Mutations at the interface of an antibody Fv and ribosomal protein eL22

Our target is large ribosomal subunit protein eL22 from Candida albicans: MAPVTSKKSKSVKKFVVDVAAPVENDVFDQESYVKYLVEHVKVDGIVGNLGNDISITAESDNKVVVVVSGNGSFSGKYLKYLTKKYLKKNQIRDWIRFVSVKQNQYKLQFYAVAEDDEEEEDEE

Our starting binder is an antibody Fv: VH: QVQLQQSGPRLVRPSQTLSLTCAISGDSVSGSSVVWSWIRQSPSRGLEWLGRTLTFVYWRNDYAVSVKSRITVNPDTSRNQFTLQLNSVTPEDTALYYCARESLAYGAFDIWGQGTLVTVSS VL: QSALTQPASVSGSPGQSITISCTGTSSDVGGLNFVSWYQQHPDKAPKVLLYEVSKRPSGVSSRFSGSKSGNTASLTISGLQAEDQADYHCSSLAGKGIIVFGGGTKLTVL

Predicted structure:
Amino acid sequence: MAPVTSKKSKSVKKFVVDVAAPVENDVFDQESYVKYLVEHVKVDGIVGNLGNDISITAESDNKVVVVVSGNGSFSGKYLKYLTKKYLKKNQIRDWIRFVSVKQNQYKLQFYAVAEDDEEEEDEE
Amino acid sequence: QVQLQQSGPRLVRPSQTLSLTCAISGDSVSGSSVVWSWIRQSPSRGLEWLGRTLTFVYWRNDYAVSVKSRITVNPDTSRNQFTLQLNSVTPEDTALYYCARESLAYGAFDIWGQGTLVTVSS
Amino acid sequence: QSALTQPASVSGSPGQSITISCTGTSSDVGGLNFVSWYQQHPDKAPKVLLYEVSKRPSGVSSRFSGSKSGNTASLTISGLQAEDQADYHCSSLAGKGIIVFGGGTKLTVL
């Protein structure tokens, strides 16, 4: 029987962003992206301080991994928002979209020619 | 319908420059999320990717290590085509040359030209 | 030399299933999901059969399927037909805008 976590403060979530396509095409810097996320994630209204609850790492297989423990307020929607801002800052937003592969697993994908999804930005 | 039509000489002398042209219809050489590549085929090496031209935010070329010192791929937006130049050819460069569209969304070559057999000999 | 290893030839009889392997490294086939397969009939340009390991473009028969395990990708042709007699090539993204091909496999339909 699993321990009772009645306070909802014991959950661990793992988010994975597969950045292989743009990295291997040499239009995306994985380490720069991780640095951007670290500097822009807000914890208790404060950016740049992840504390012990959020870990963001660049993995060798072209994956960026976010591990959230405790009751850290971090969602896939928030990750998508920050990622889209990063893509826009680096002037590649028109070419690359953030797509869900499955729950908490995402990838950066180039737009196909004649893409009909013109609105990809979330308003936050 | 996207089509690629190749042109260029079929015989080139050793030490000269091989030049081929790929004309594009139904798409643009400067389109987003596609890139334009040259690939050659020989019995000894099979298919060999040579290089590509990217025109996204900025123009960039990527070349195979084996030919990097000798190759140039150029887009030409006014004629909607792209070219291959391979300098200092030897008989080892004898091959069937293809141009192809690479879709970055697929990571694959979805449209190919008809092929041009280039012989390098004296 | 080709960067990806394929068998030089395979054969099968009509109606059978055959599998063609494509072995690379952890830096291409193993570490990325950008393997593609091409069919090439004599005197014709290659035609894409599969991309992203297992996805089929519109118009490609469901008899063609793909998979990957470790550093090896596989193309499977079920219900083999005479028209499947051709050369088959794999390719993979290998980083830094570099693309590599296998040496090709000649399929003979007996």

The site joins an acidic, polar stretch, E24 to D26, to a hydrophobic surface around V27, I92, W95 and F110. Target residues have no prefix, while H: and L: mark the binder's heavy and light chains, each numbered sequentially. All structures and binding outcomes are computed, not measured. Each trial mutates the best design so far, which we call the reference.

1. We begin with H:R60->W + L:E52->W. The arginine, in CDR-H2, hydrogen-bonds to the backbone of N25 and D26, and the glutamate grazes K107. Computationally, this binder compares unfavorably with the reference. No reliable pose emerges, so contacts cannot tell us why.

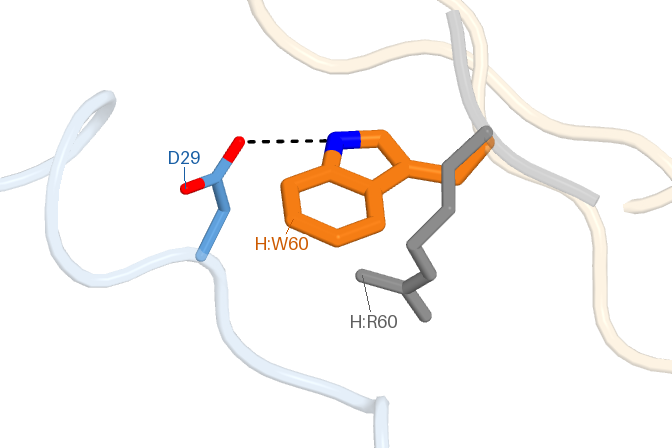
H:R60->W near D29, with the old binder laid onto the new pose, the old side chain gray, the new one orange and target residues blue. In every panel, a dashed line is a polar contact in that particular model; a bond that most other predictions lack is treated as absent in the text.

2. Next is H:S32->R + H:E102->Y. The CDR-H1 serine rests on W95, and the CDR-H3 glutamate brushes N25. Binding is expected to increase greatly, and this becomes the reference. H:R32 lies against both D94 and W95, while H:Y102 still only brushes N25. Adding a positive charge and removing a negative one may both suit this acidic site.

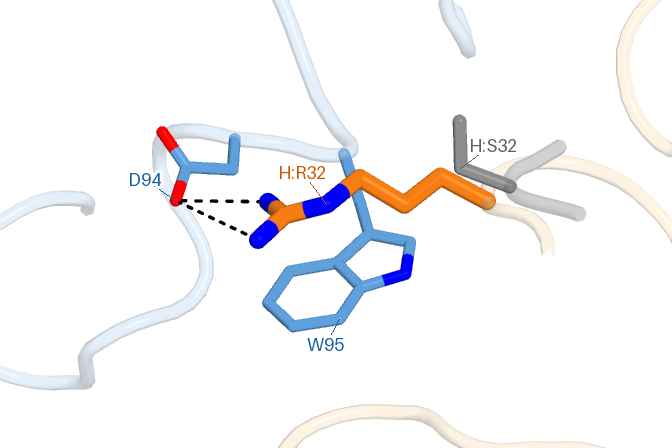
H:S32->R beside D94 and W95.

3. In H:S33->G + H:V57->P, the serine hydrogen-bonds to the Y111 backbone and the CDR-H2 valine contacts Q91. Predicted engagement improves, and we carry both mutations forward. Glycine gives up the bond, but proline adds I92, and H:R32 gains a salt bridge to D117. Either mutation might help the loops settle.

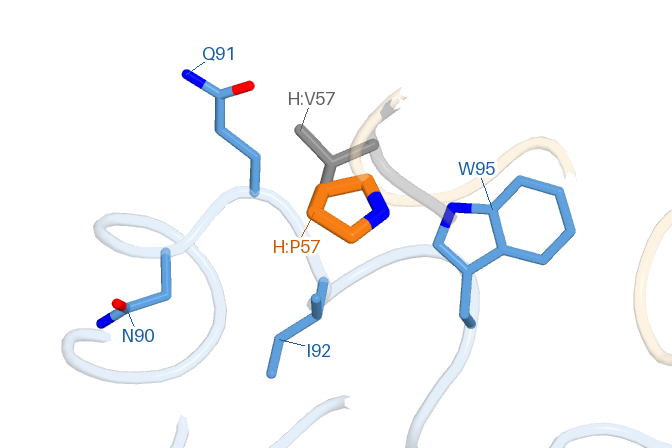
H:V57->P with N90, Q91, I92 and W95.

4. L:K96->R + L:G97->N changes two CDR-L3 residues that skim the stretch from E24 to D26. In the model, binding compares very unfavorably with the reference. The asparagine hydrogen-bonds to E24 and D26, yet H:R32 loses its D94 backbone bond and D117 salt bridge. Perhaps this loop needs glycine's flexibility.

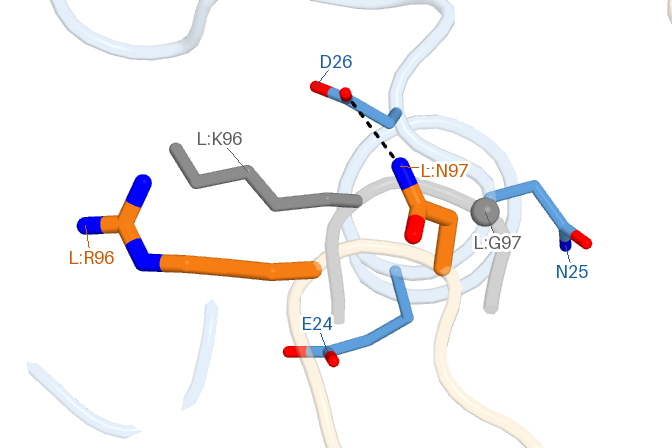
L:K96->R + L:G97->N beside E24, N25 and D26.

5. Now take H:G33->V + L:L93->Y. The glycine lightly touches W95 and Y111, and the CDR-L3 leucine sits against E24 and N25. Binding is expected to fall sharply. The pose is uncertain, so crowding by the larger side chains is only a guess.

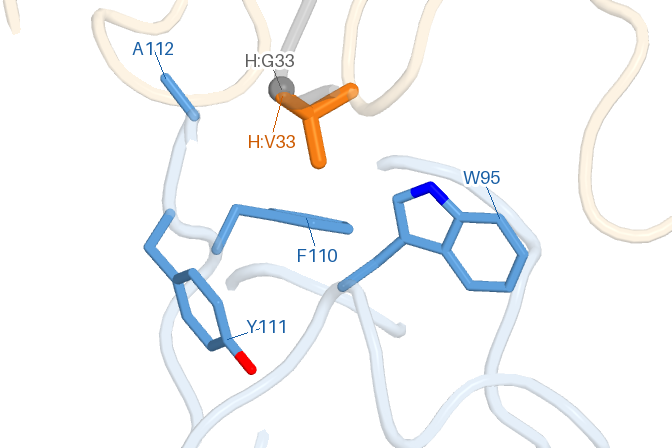
H:G33->V among W95, F110, Y111 and A112.

6. With H:T55->Y + L:G31->R, we replace a CDR-H2 threonine that grazes W95 and a CDR-L1 glycine with no lasting contact. Modelled engagement improves, giving us a new reference. Tyrosine lies against W95 and bonds to it through its own backbone, while arginine forms a salt bridge with E24. Nearby, H:F56 gains I92 and I96. Both burial and charge pairing plausibly contribute.

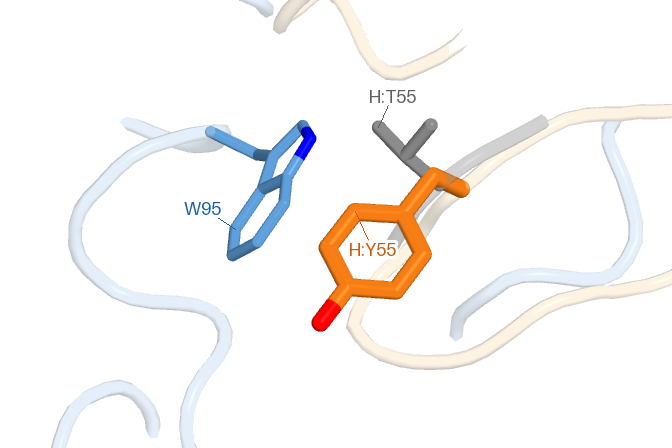
H:T55->Y next to W95.

7. H:S103->L + H:G107->N takes us to CDR-H3, where the serine just reaches V113 and the glycine has no stable partner. Computed binding is comparable to the reference, which we keep. Leucine presses against V113 and asparagine hydrogen-bonds to N25, so extra contacts need not bring a predicted gain.

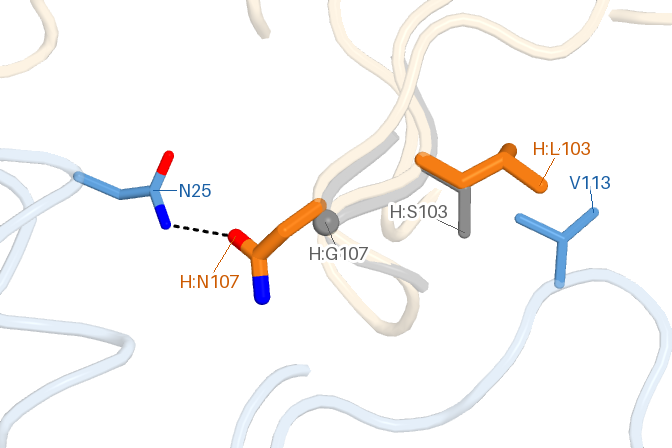
H:S103->L + H:G107->N with N25 and V113.

8. Consider H:R52->V + L:G95->H. The CDR-H2 arginine bonds to the N25 backbone, and the glycine brushes E24. Binding is expected to drop far below the reference. There is no dependable pose to inspect, though valine's side chain cannot make that bond and histidine might crowd CDR-L3.

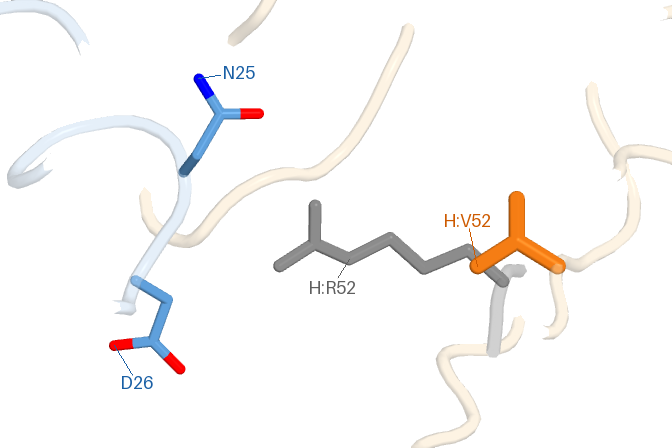
H:R52->V near N25 and D26.

9. H:Y55->L + H:Y102->K replaces the tyrosines that rest on W95 and graze N25, respectively. Predicted engagement is reduced. Leucine keeps the backbone bond but loses the W95 packing, lysine bonds to N25, and H:A105 comes away from A112. The lost packing may outweigh the polar gains.

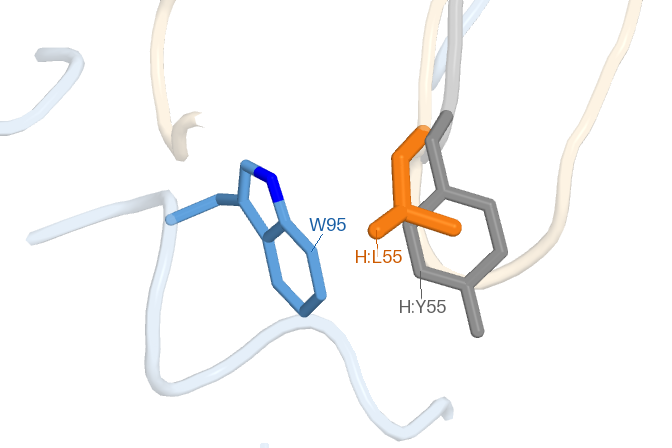
H:Y55->L next to W95.

10. In H:Y102->R + L:L93->M, the tyrosine skims N25 and the leucine contacts E24. Computationally, this binds about as well as the reference, which stays. Arginine hydrogen-bonds to N25, and methionine spans E24 and N25. Both positions seem to tolerate a long, flexible side chain.

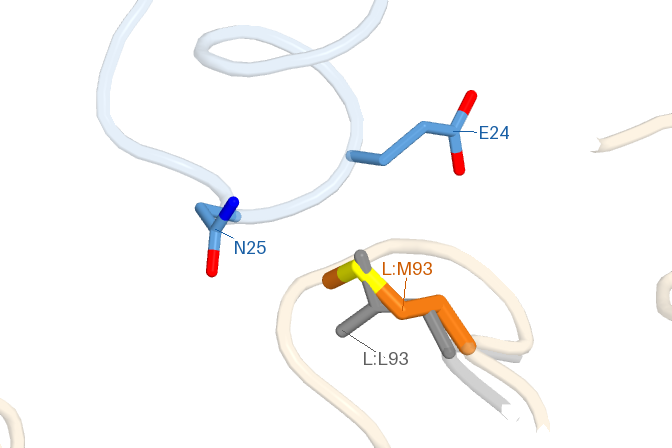
L:L93->M beside E24 and N25.

11. Now H:F56->V + H:R60->V. The phenylalanine nestles among V27, I92, W95, I96 and F110, while the arginine touches V27 and bonds to the D26 backbone. Binding is expected to decrease. H:V56 reaches only V27 and W95, and H:V60 meets D26 without the bond. Valine is probably too short at one or both positions.

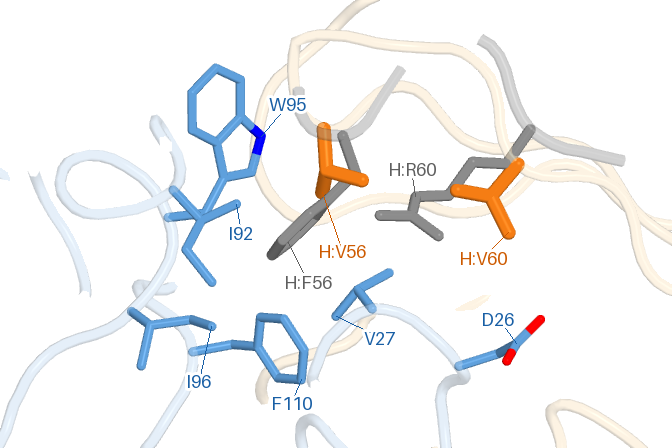
H:F56->V + H:R60->V with D26, V27, I92, W95, I96 and F110.

12. H:G31->S + H:G33->V replaces two CDR-H1 glycines, the first without a steady contact, the second grazing W95 and V113. Modelled engagement falls. Serine finds no partner, and valine meets Y111 and V113, but H:Y55 loses its packing against W95. Bulk here may displace neighboring contacts.

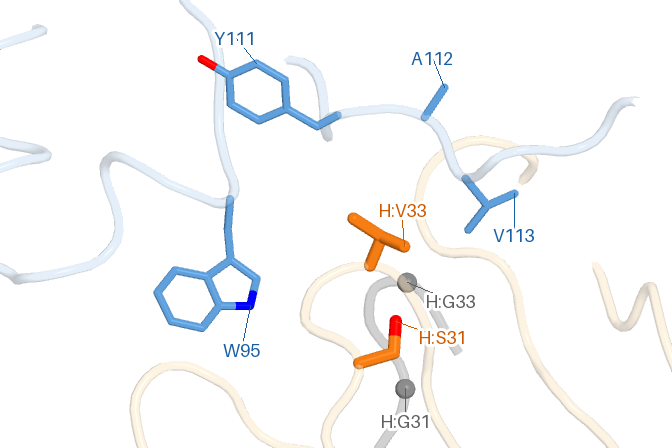
H:G31->S + H:G33->V with W95, Y111, A112 and V113.

13. H:Y55->M + H:F56->I exchanges two aromatic residues that lie against W95. Computed binding roughly matches the reference, so we keep the rings. Methionine retains the backbone bond, isoleucine reaches just V27 and W95, and H:R60 gains a salt bridge with D26. That bridge may offset the reduced packing.

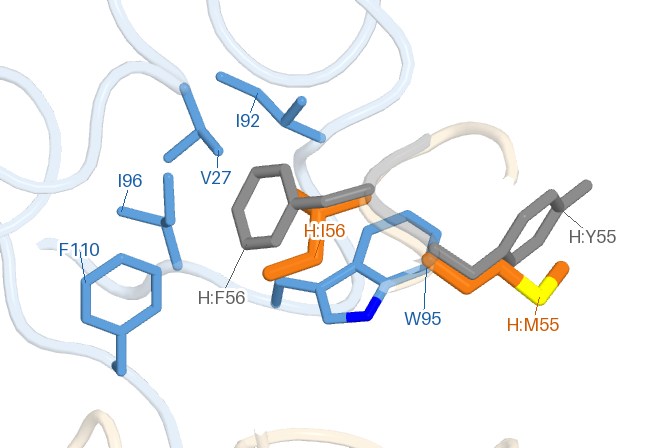
H:Y55->M + H:F56->I among V27, I92, W95, I96 and F110.

14. Take H:R32->N + H:Y106->L. The arginine lies against D94 and W95 and bonds to the backbones of D94 and E115, while the CDR-H3 tyrosine has no regular partner. Binding is expected to weaken. Asparagine keeps the D94 bond and W95 contact but misses E115, and leucine stays unengaged. Arginine's reach or charge probably matters.

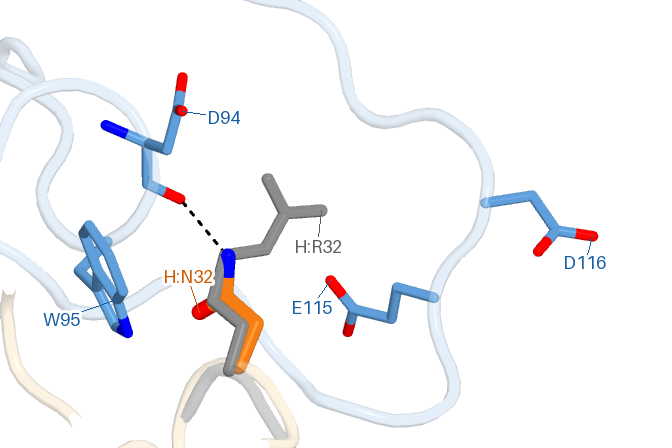
H:R32->N with D94, W95, E115 and D116.

15. H:R32->Y + L:F34->L changes that same arginine and a CDR-L1 phenylalanine covering A20 and A21. Predicted engagement is greatly reduced. Tyrosine touches W95 and A114 without arginine's hydrogen bonds, and leucine loses the alanines. H:Y55 and H:R60 also lose bonds, suggesting that both chains loosen.

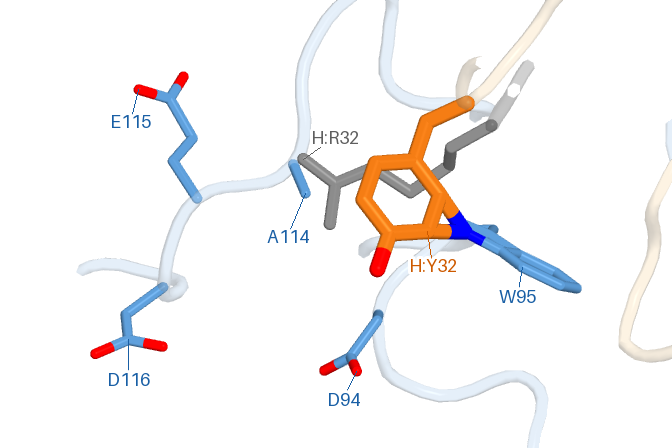
H:R32->Y with D94, W95, A114, E115 and D116.

16. H:R32->Y + H:R60->H replaces two arginines, the first bonded to D94 and E115, the second to D26. Computationally, binding is less favorable than in the reference. Histidine preserves the D26 bond and V27 contact, whereas tyrosine keeps only W95, and H:Y55 loses its hold there. Position 32 is the likelier cause, though it is not isolated.

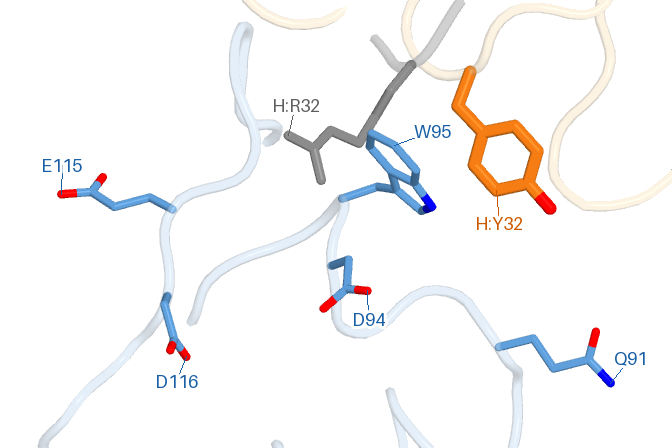
H:R32->Y with Q91, D94, W95, E115 and D116.

17. In H:G33->F + H:Y55->F, the glycine brushes W95 and V113, and the tyrosine rests on and bonds to W95. Binding is expected to decline. H:F33 spreads across Y111 to A114, but H:F55 scarcely meets W95. As with valine, bulk at 33 may disturb position 55, although the missing hydroxyl could also matter.

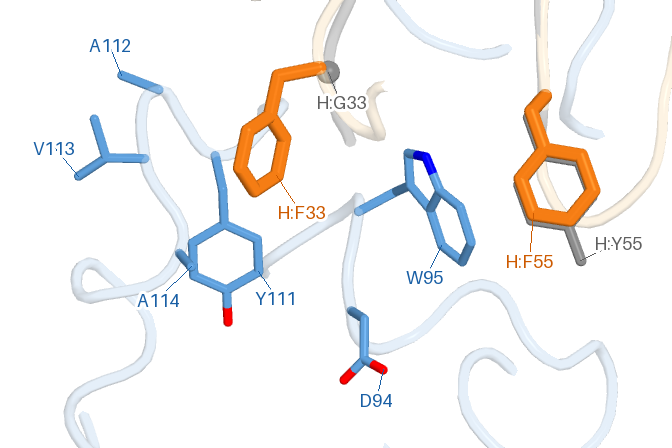
H:G33->F + H:Y55->F with D94, W95 and Y111 to A114.

18. H:R32->N + L:R31->N replaces the arginine bonded to D94 and E115 and the one paired with E24. Modelled engagement is lower than in the reference. H:N32 keeps the D94 bond but loses E115, and L:N31 makes no lasting contact. Shorter, neutral side chains appear less suited to these acidic patches.

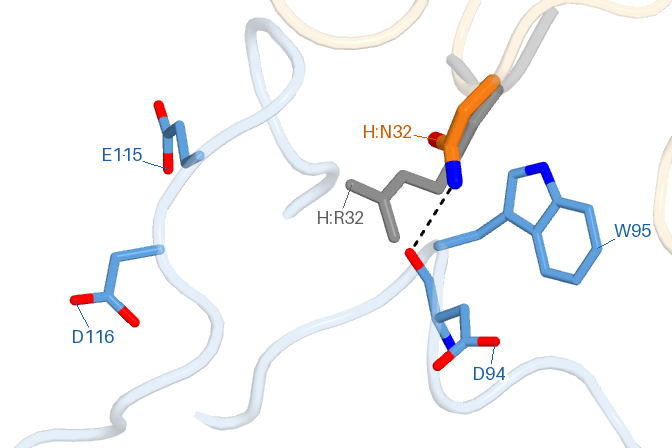
H:R32->N beside D94, W95, E115 and D116.

The best design overall comes from trial 6 and is predicted to bind far better than the start, with a confidently modelled interface. It carries H:S32->R + H:S33->G + H:T55->Y + H:V57->P + H:E102->Y + L:G31->R.

Here is its sequence: VH: QVQLQQSGPRLVRPSQTLSLTCAISGDSVSGRGVVWSWIRQSPSRGLEWLGRTLYFPYWRNDYAVSVKSRITVNPDTSRNQFTLQLNSVTPEDTALYYCARYSLAYGAFDIWGQGTLVTVSS VL: QSALTQPASVSGSPGQSITISCTGTSSDVGRLNFVSWYQQHPDKAPKVLLYEVSKRPSGVSSRFSGSKSGNTASLTISGLQAEDQADYHCSSLAGKGIIVFGGGTKLTVL

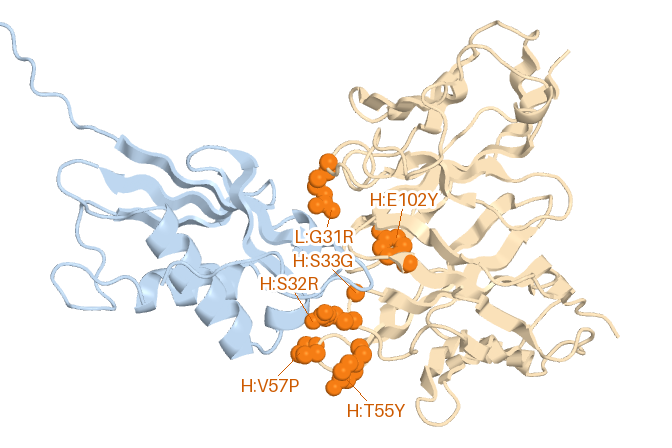
The whole final complex, with the target pale blue, the binder pale orange and side chains that differ from the start as orange spheres.

So what does this target want? Mutations come in pairs here, so preferences at single positions are inferences. The predictions favor a hydrophobic cluster of H:Y55, H:F56 and H:P57 around W95, with methionine and isoleucine tolerated together at 55 and 56. They favor keeping L:F34 over A20 and A21, while H:L104 and H:A105 cover F110 and A112. Around this packing they favor arginines: H:R32 at D94 and E115, H:R52 at N25, H:R60 at D26 and L:R31 at E24.

The predictions argue against replacing those arginines, adding bulk at H:G33, or giving up the glycines L:G95 and L:G97. Extra contacts with N25 or V113 bring no predicted gain in these variants, so preserving the contacts around W95 and the reach of the arginines appears to matter more.